A binder at this site had to reconcile two kinds of chemistry. The surface, on a thioredoxin domain-containing protein from Hexamita inflata, set aromatic rings, prolines and a methionine, which shed water readily, beside acidic groups that are costly to bury without a partner.

Target sequence: MLSLLVSFQLVADLTQTLPKHMSKNKPLFVSYVTRWSLESRPLQDQFDILERQLGHSKIRIAKVLCDVNPEICMEHDVPYFPHIVLYQPGQLPKIYKGQMTAELMQEWLKTNLK

Starting nanobody, numbered sequentially along its chain: QVQLQESGGGLVQAGGSLKLSCTASGLIFSIYLMGWFRQIARKKREFVASISPGDGSTNYLDSVKGRFIISRDDAKNTLYLQMNSLKPEDTAVYYCAAARFDPSSSSGRITTYWGQGTQVTVSS

Predicted starting complex, target first:
Amino acid sequence: MLSLLVSFQLVADLTQTLPKHMSKNKPLFVSYVTRWSLESRPLQDQFDILERQLGHSKIRIAKVLCDVNPEICMEHDVPYFPHIVLYQPGQLPKIYKGQMTAELMQEWLKTNLK
Amino acid sequence: QVQLQESGGGLVQAGGSLKLSCTASGLIFSIYLMGWFRQIARKKREFVASISPGDGSTNYLDSVKGRFIISRDDAKNTLYLQMNSLKPEDTAVYYCAAARFDPSSSSGRITTYWGQGTQVTVSS
């Protein structure tokens, strides 16, 4: 019973709601993926770890499924998968190009968050 | 050398109608996801409408549903947007887009081509 009151925070699925979250005054770290790329690589596990370590704080950890909503991925100029982007209010998007581990993404975020 | 050329933009009064066209060359039109996007001055480009290759399934921005009708003529390599009941907030540059999604590799790619845009101005 007590375990039912302690839920994991999950990586937000913004496939249909990304524009709504882009207008909020909160940093957003988004992985643009497809369902097969998510399954073919351990990126989902790493984003889950990242959410547990950084969740509810000053940044939202999220995913967008481009095979489900290709139009939003076209709108955001996504060229390949996975494509990982930090959005911050008042700043240009910053593309993460490092290795796909929660540790390295977290260190990169420490440097790039304002 | 892929080319998308929009036409049919112009000035129209609120409540009026326009029909946009986009003619494509340098690609196999029938296998592309085709779409219309628009850019209001000093804002990011936003999705308006799309039509899938094959079955012709459509998607629309909520604010244009029931007013705009996307269609395609694969024999003429042409995409259309019938815009009815136009409002001043529809004023924008409208862009034609063509995308081919290739999920065949573990990395996947999406190739997107853009037109030059056509201005639509809706006066009150």
């Amino acid at each position: 019973m007590l375990s039912l009151l302690v839920s994991f925070q999950l990586v937000a699925d913004l496939t249909q709601t990304l524009p709504k979250h882009m207008s909020k005054n909160k940093p957003l770290f988004v992985s643009y993926v497809t369902r097969w790329s998510l399954e073919s690589r351990p990126l989902q596990d790493q984003f889950d770890i990242l959410e547990r370590q950084l969740g509810h704080s000053k940044i939202r950890i999220a995913k967008v499924l481009c095979d489900v909503n290709p139009e939003i991925c076209m709108e955001h100029d996504v060229p390949y998968f996975p494509h990982i982007v930090l959005y911050q209010p008042g700043q240009l998007p910053k593309i993460y190009k490092g290795q796909m581990t929660a540790e390295l993404m977290q260190e990169w975020l420490k440097t790039n968050l304002k | 050398q892929v080319q998308l050329q929009e036409s049919g933009g112009g000035l129209v009064q609120a409540g009026g109608s326009l029909k946009l066209s986009c003619t494509a060359s340098g690609l196999i039109f029938s296998i592309y996801l085709m779409g219309w996007f628009r850019q209001i001055a000093r804002k990011k480009r936003e999705f308006v409408a799309s039509i899938s290759p094959g079955d012709g399934s459509t998607n629309y921005l909520d604010s244009v549903k029931g007013r705009f009708i996307i269609s395609r003529d694969d024999a003429k390599n042409t995409l259309y947007l019938q815009m009815n009941s136009l409002k001043p907030e529809d004023t924008a540059v409208y862009y034609c887009a063509a995308a081919r999604f290739d999920p065949s590799s573990s990395s996947g790619r999406i190739t997107t081509y853009w037109g030059q845009g056509t201005q639509v101005t809706v006066s009150s």

All structures and binding effects here came from calculation rather than experiment. At the outset, the binder's L33, F37, F47, S50, A99 and T112 covered the target's helical stretch from P70 to E75, and binder R45 formed a salt bridge with target D77. The binder's CDR3 loop also reached target loop residues W36, P79 and F81. Each mutant was made from, and compared with, the best design so far, called the working design.

## Mutant 1: I110V

With I110V in CDR3, predicted affinity fell. The isoleucine had rested against target P79 and F81 while its backbone hydrogen-bonded to that of P79. Valine is one carbon smaller and may have filled the space less well, though the mutant could not be placed reliably.

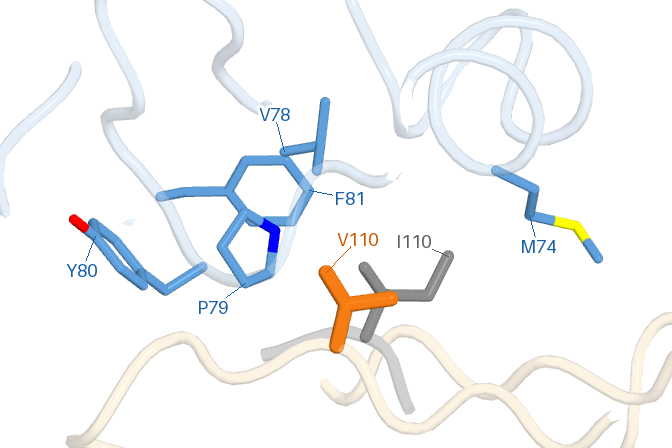
The I110V swap near target M74, P79 and F81, with the old side chain gray, the new one orange and target residues blue. Each close-up shows one of several predicted models, with close polar atoms joined by dashes; the text goes by what most predictions agree on, which may be fewer bonds.

## Mutant 2: S106V

The CDR3 swap S106V was computed to be unfavorable. The serine had only grazed target S37, and the mutant's binding geometry was uncertain, so the contacts did not explain the loss.

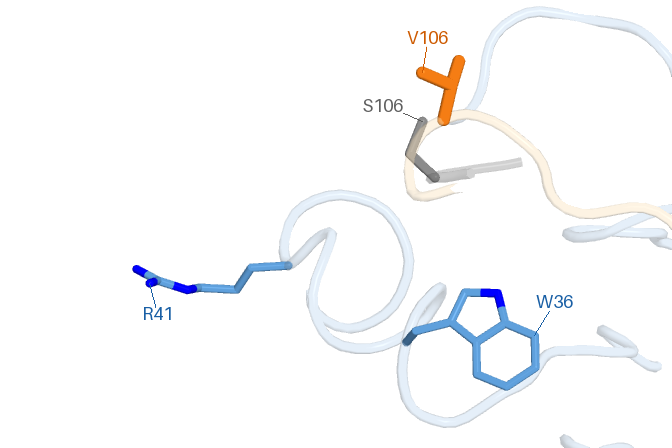
S106V beside target W36 and R41.

## Mutant 3: N59S and I110V

Pairing N59S in CDR2 with I110V sent computed binding sharply down. Binder N59 had made only glancing contact with target E71, and no dependable complex emerged. The loss exceeded that from I110V alone, suggesting that the serine added a cost in this combination.

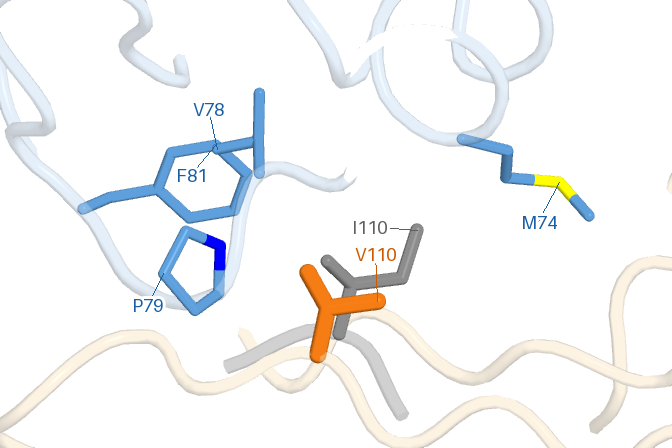
I110V among target M74, V78, P79 and F81.

## Mutant 4: F101L

The CDR3 mutant F101L was expected to be a much weaker binder. The phenylalanine had lain against target F81. Leucine kept the hydrophobic character without the flat ring, so shape or aromaticity probably mattered, although its own contacts were unresolved.

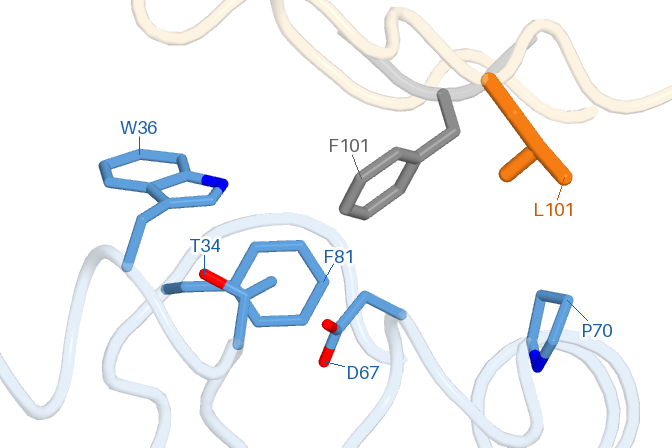
F101L laid onto the earlier design's pose, near target W36, P70 and F81.

## Mutant 5: S105E

S105E in CDR3 left predicted affinity essentially unchanged. The serine had no lasting partner on the target, and the glutamate merely brushed target W36, as might be expected at the rim of an interface. The swap was not kept.

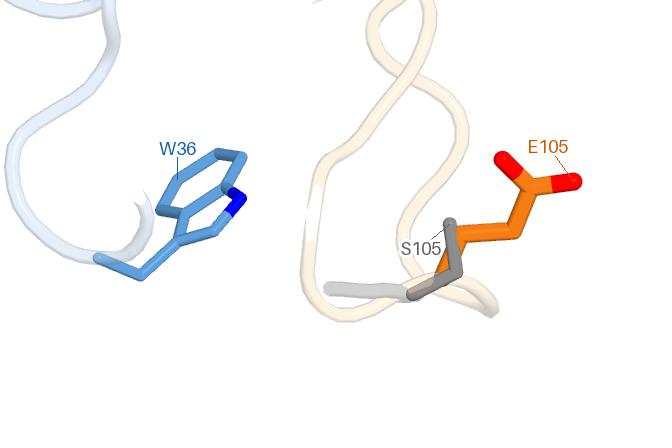
S105E next to target W36.

## Mutant 6: P103R and G108W

Together, the CDR3 swaps P103R and G108W raised predicted affinity, and this mutant became the working design. Binder P103 had leaned on target W36, whereas the arginine only skimmed target L38. At position 108, a glycine in faint contact with target Y80 and F81 gave way to a tryptophan that covered W36 and shared a backbone hydrogen bond with F81. This comparison could not divide the credit between the swaps.

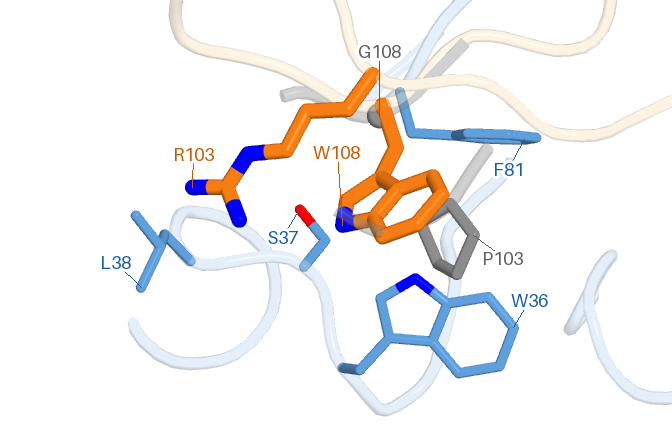
P103R and G108W with target W36, S37, L38 and F81.

## Mutant 7: F101N

F101N was far inferior by the score. In the working design, the phenyl ring had nestled among target W36, C66, D67, P70 and F81. The mutant gave no trustworthy arrangement, but a small polar amide was presumably a poor substitute in these largely nonpolar surroundings.

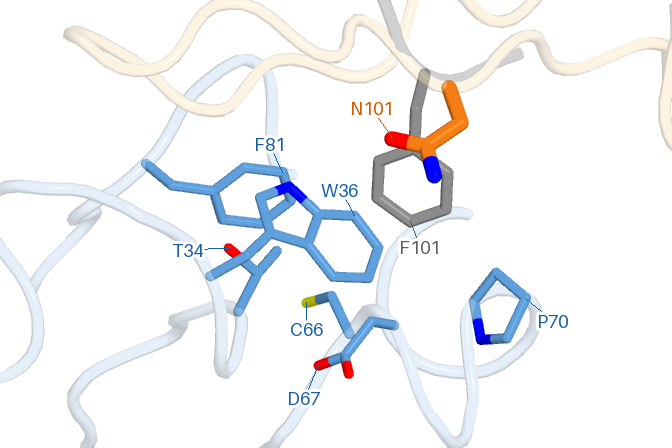
F101N laid onto the earlier design's pose, among target W36, C66, D67, P70 and F81.

## Mutant 8: L33R and A99G

When L33R in CDR1 was combined with A99G in CDR3, computed binding went down. The arginine preserved leucine's contact with target P70 and added packing and a salt bridge with target E71, which binder F37 now also met. The glycine, however, lost most of alanine's contact with target M74. Lost packing, a looser backbone or the cost of desolvating charges may have outweighed the new ion pair; neither swap was tested alone.

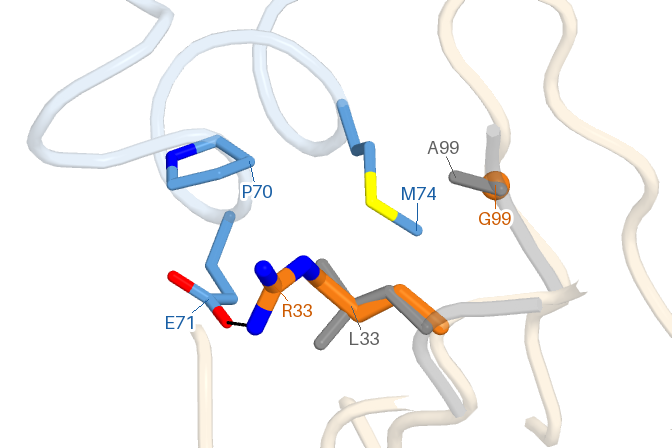
L33R and A99G facing target P70, E71 and M74.

## Mutant 9: I110L

I110L was computed to be favorable and was carried forward. Leucine retained the backbone hydrogen bond to target P79 and the contact with F81, but its side chain now met target C73 in place of P79. Binder F101 also gained contact with target T34. Since the two isomers are equal in size, moving the branch point probably improved the fit.

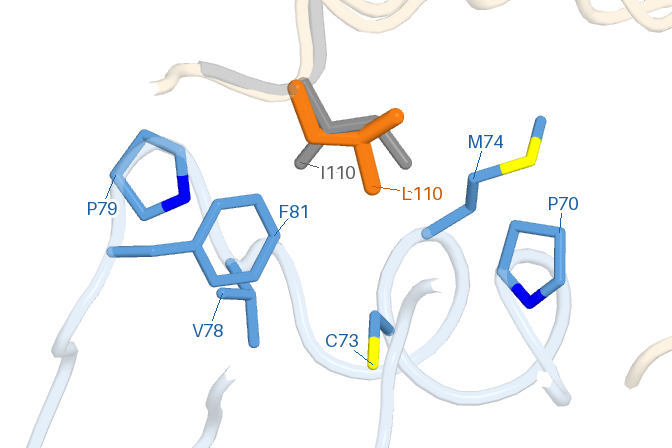
I110L near target C73, P79 and F81.

## Mutant 10: F101Y and L110Y

With both F101Y and L110Y, predicted affinity fell steeply. The original side chains had both pressed against target F81, and neither tyrosine could be located with confidence. Added bulk or buried hydroxyls may have disrupted this cluster, and either swap could have been responsible.

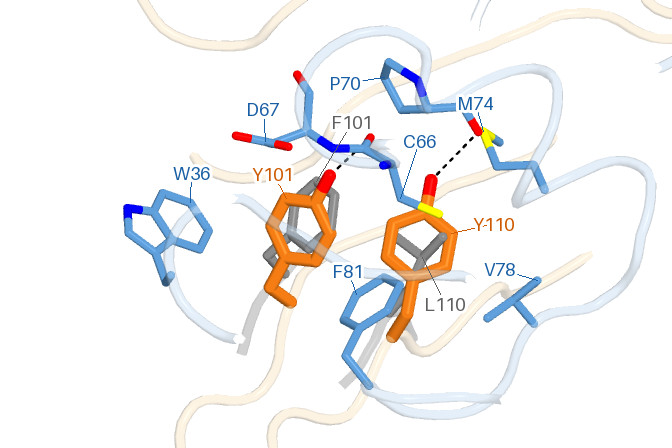
F101Y and L110Y with target W36, P70, M74 and F81.

## Mutant 11: W108G

The reversion W108G was superior by the score and gave the next working design. Glycine surrendered tryptophan's packing against target W36 and S37 but kept the backbone hydrogen bond with F81. Binder R103 now settled against W36, binder S106 hydrogen-bonded to target E39, and binder S107 made a backbone hydrogen bond with target S37, while F101 lost its contact with target T34.

Removing the large ring apparently let the loop lie closer to the target. The result also hinted that P103R had supplied the earlier gain, although position 110 had changed in between.

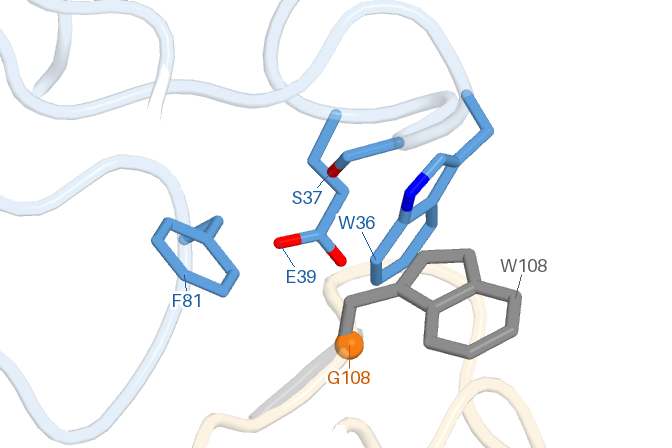
W108G beside target W36, S37, E39 and F81.

## Mutant 12: G108R

G108R was computed to be strongly unfavorable. The backbone bond to target F81 survived, but the hydrogen bonds from binder S106 to target E39 and from binder S107 to target S37 disappeared. Those bonds had also been absent with tryptophan, suggesting that a large side chain here displaced its neighbors.

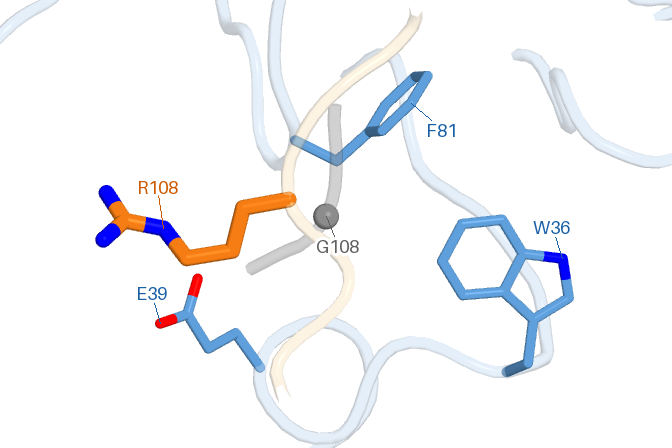
G108R near target W36, E39 and F81.

## Mutant 13: F101R and S106T

The mutant bearing F101R and S106T was expected to be a far weaker binder. It lost the ring that had contacted both target W36 and F81, and altered a serine that had hydrogen-bonded with target S37, L38 and E39. No reliable structure resulted. Earlier losses at position 101 made the arginine a likely cause, without clearing the threonine.

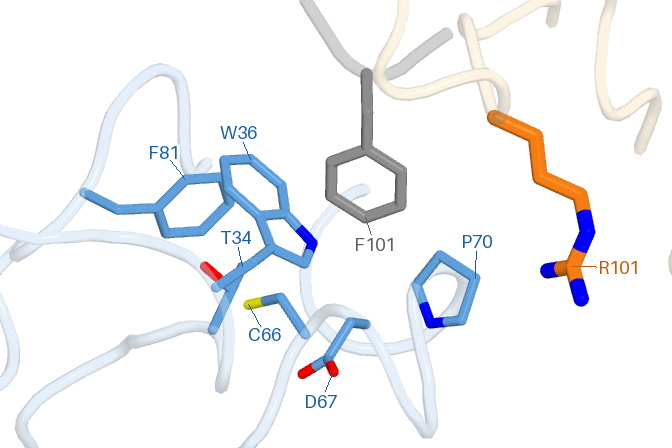
F101R laid onto the earlier design's pose, among target W36, D67, P70 and F81.

## Mutant 14: N59E

After N59E in CDR2, computed binding dropped markedly. The asparagine had lightly touched target E71, while the glutamate found no stable partner. Repulsion from the acidic surface was plausible, but would not account for the apparent cost of serine here. The sparse contacts left the preference for asparagine unexplained.

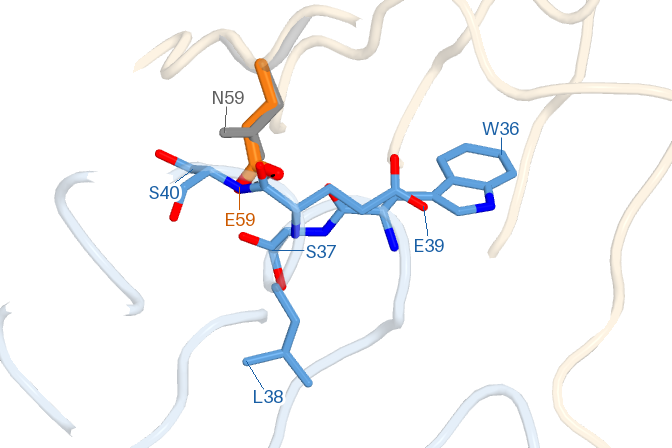
N59E with the old binder laid onto the new pose, showing target W36, L38 and E39.

## Mutant 15: L110F

L110F lowered predicted affinity. The ring kept leucine's contacts and added target P70 and M74, and binder L33 also reached M74. Meanwhile, binder S107 traded its backbone hydrogen bond with target S37 for one with target F81. The broader packing may therefore have come at the price of a less suitable loop shape.

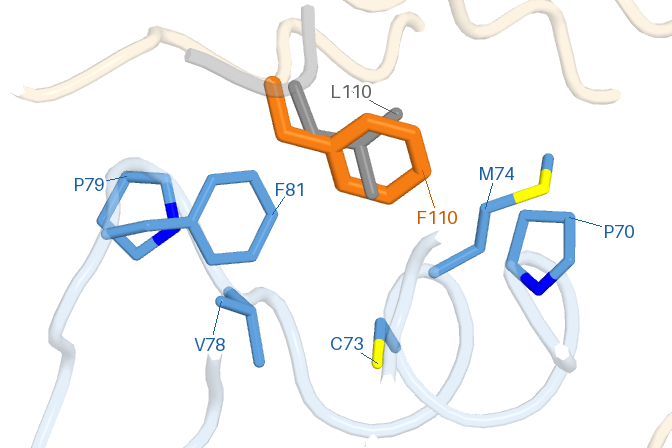
L110F among target P70, C73, M74, P79 and F81.

## Mutant 16: L110A

L110A proved greatly inferior by the score. Leucine had packed against target C73 and F81, which a lone methyl group probably could not do as well. The mutant's placement was uncertain, but the loss agreed with the earlier cost of shortening this side chain to valine.

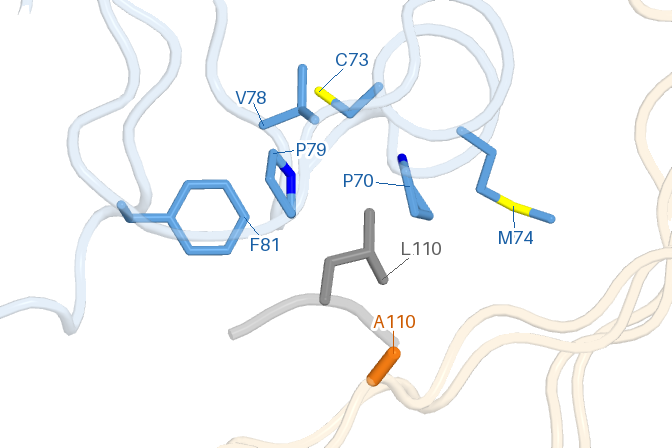
L110A laid onto the earlier design's pose, near target C73, P79 and F81.

## The resulting design

The best design overall was mutant 11. It differed from the start only by P103R and I110L, yet was expected to be a much stronger binder, and its interface was modelled with confidence.

Final sequence: QVQLQESGGGLVQAGGSLKLSCTASGLIFSIYLMGWFRQIARKKREFVASISPGDGSTNYLDSVKGRFIISRDDAKNTLYLQMNSLKPEDTAVYYCAAARFDRSSSSGRLTTYWGQGTQVTVSS

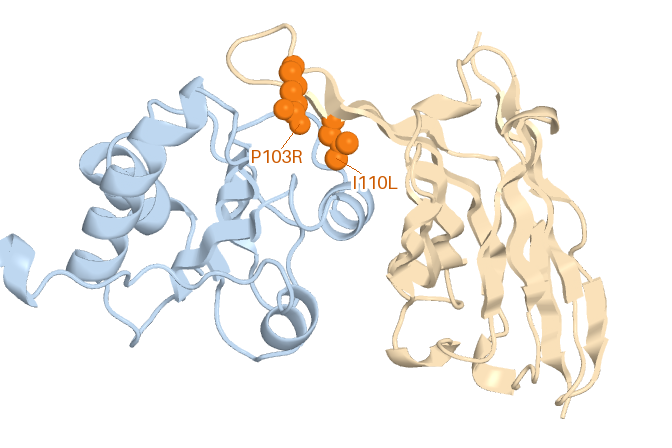
The whole final complex, with the target pale blue, the binder pale orange and the changed side chains, R103 and L110, as orange spheres.

## What the site favored

The predictions favored a closely fitted hydrophobic pair against target F81: phenylalanine at binder position 101 and leucine at 110. Every mutant that replaced F101 fared much worse, and position 110 did best with a medium aliphatic side chain rather than a shorter or aromatic one.

Between them, the preferred loop had R103 against target W36, serines at 106 and 107 bonding to the target's S37 to E39 stretch, and glycine at 108. Backbone hydrogen bonds tied G108 and L110 to target F81 and P79. Binder L33, F37, F47, S50, A99 and T112 covered the target helix, though none was varied alone.

The calculations argued for keeping N59, avoiding bulk at 108, and distrusting an extra salt bridge or a larger ring when it came with the loss of existing packing or hydrogen bonds.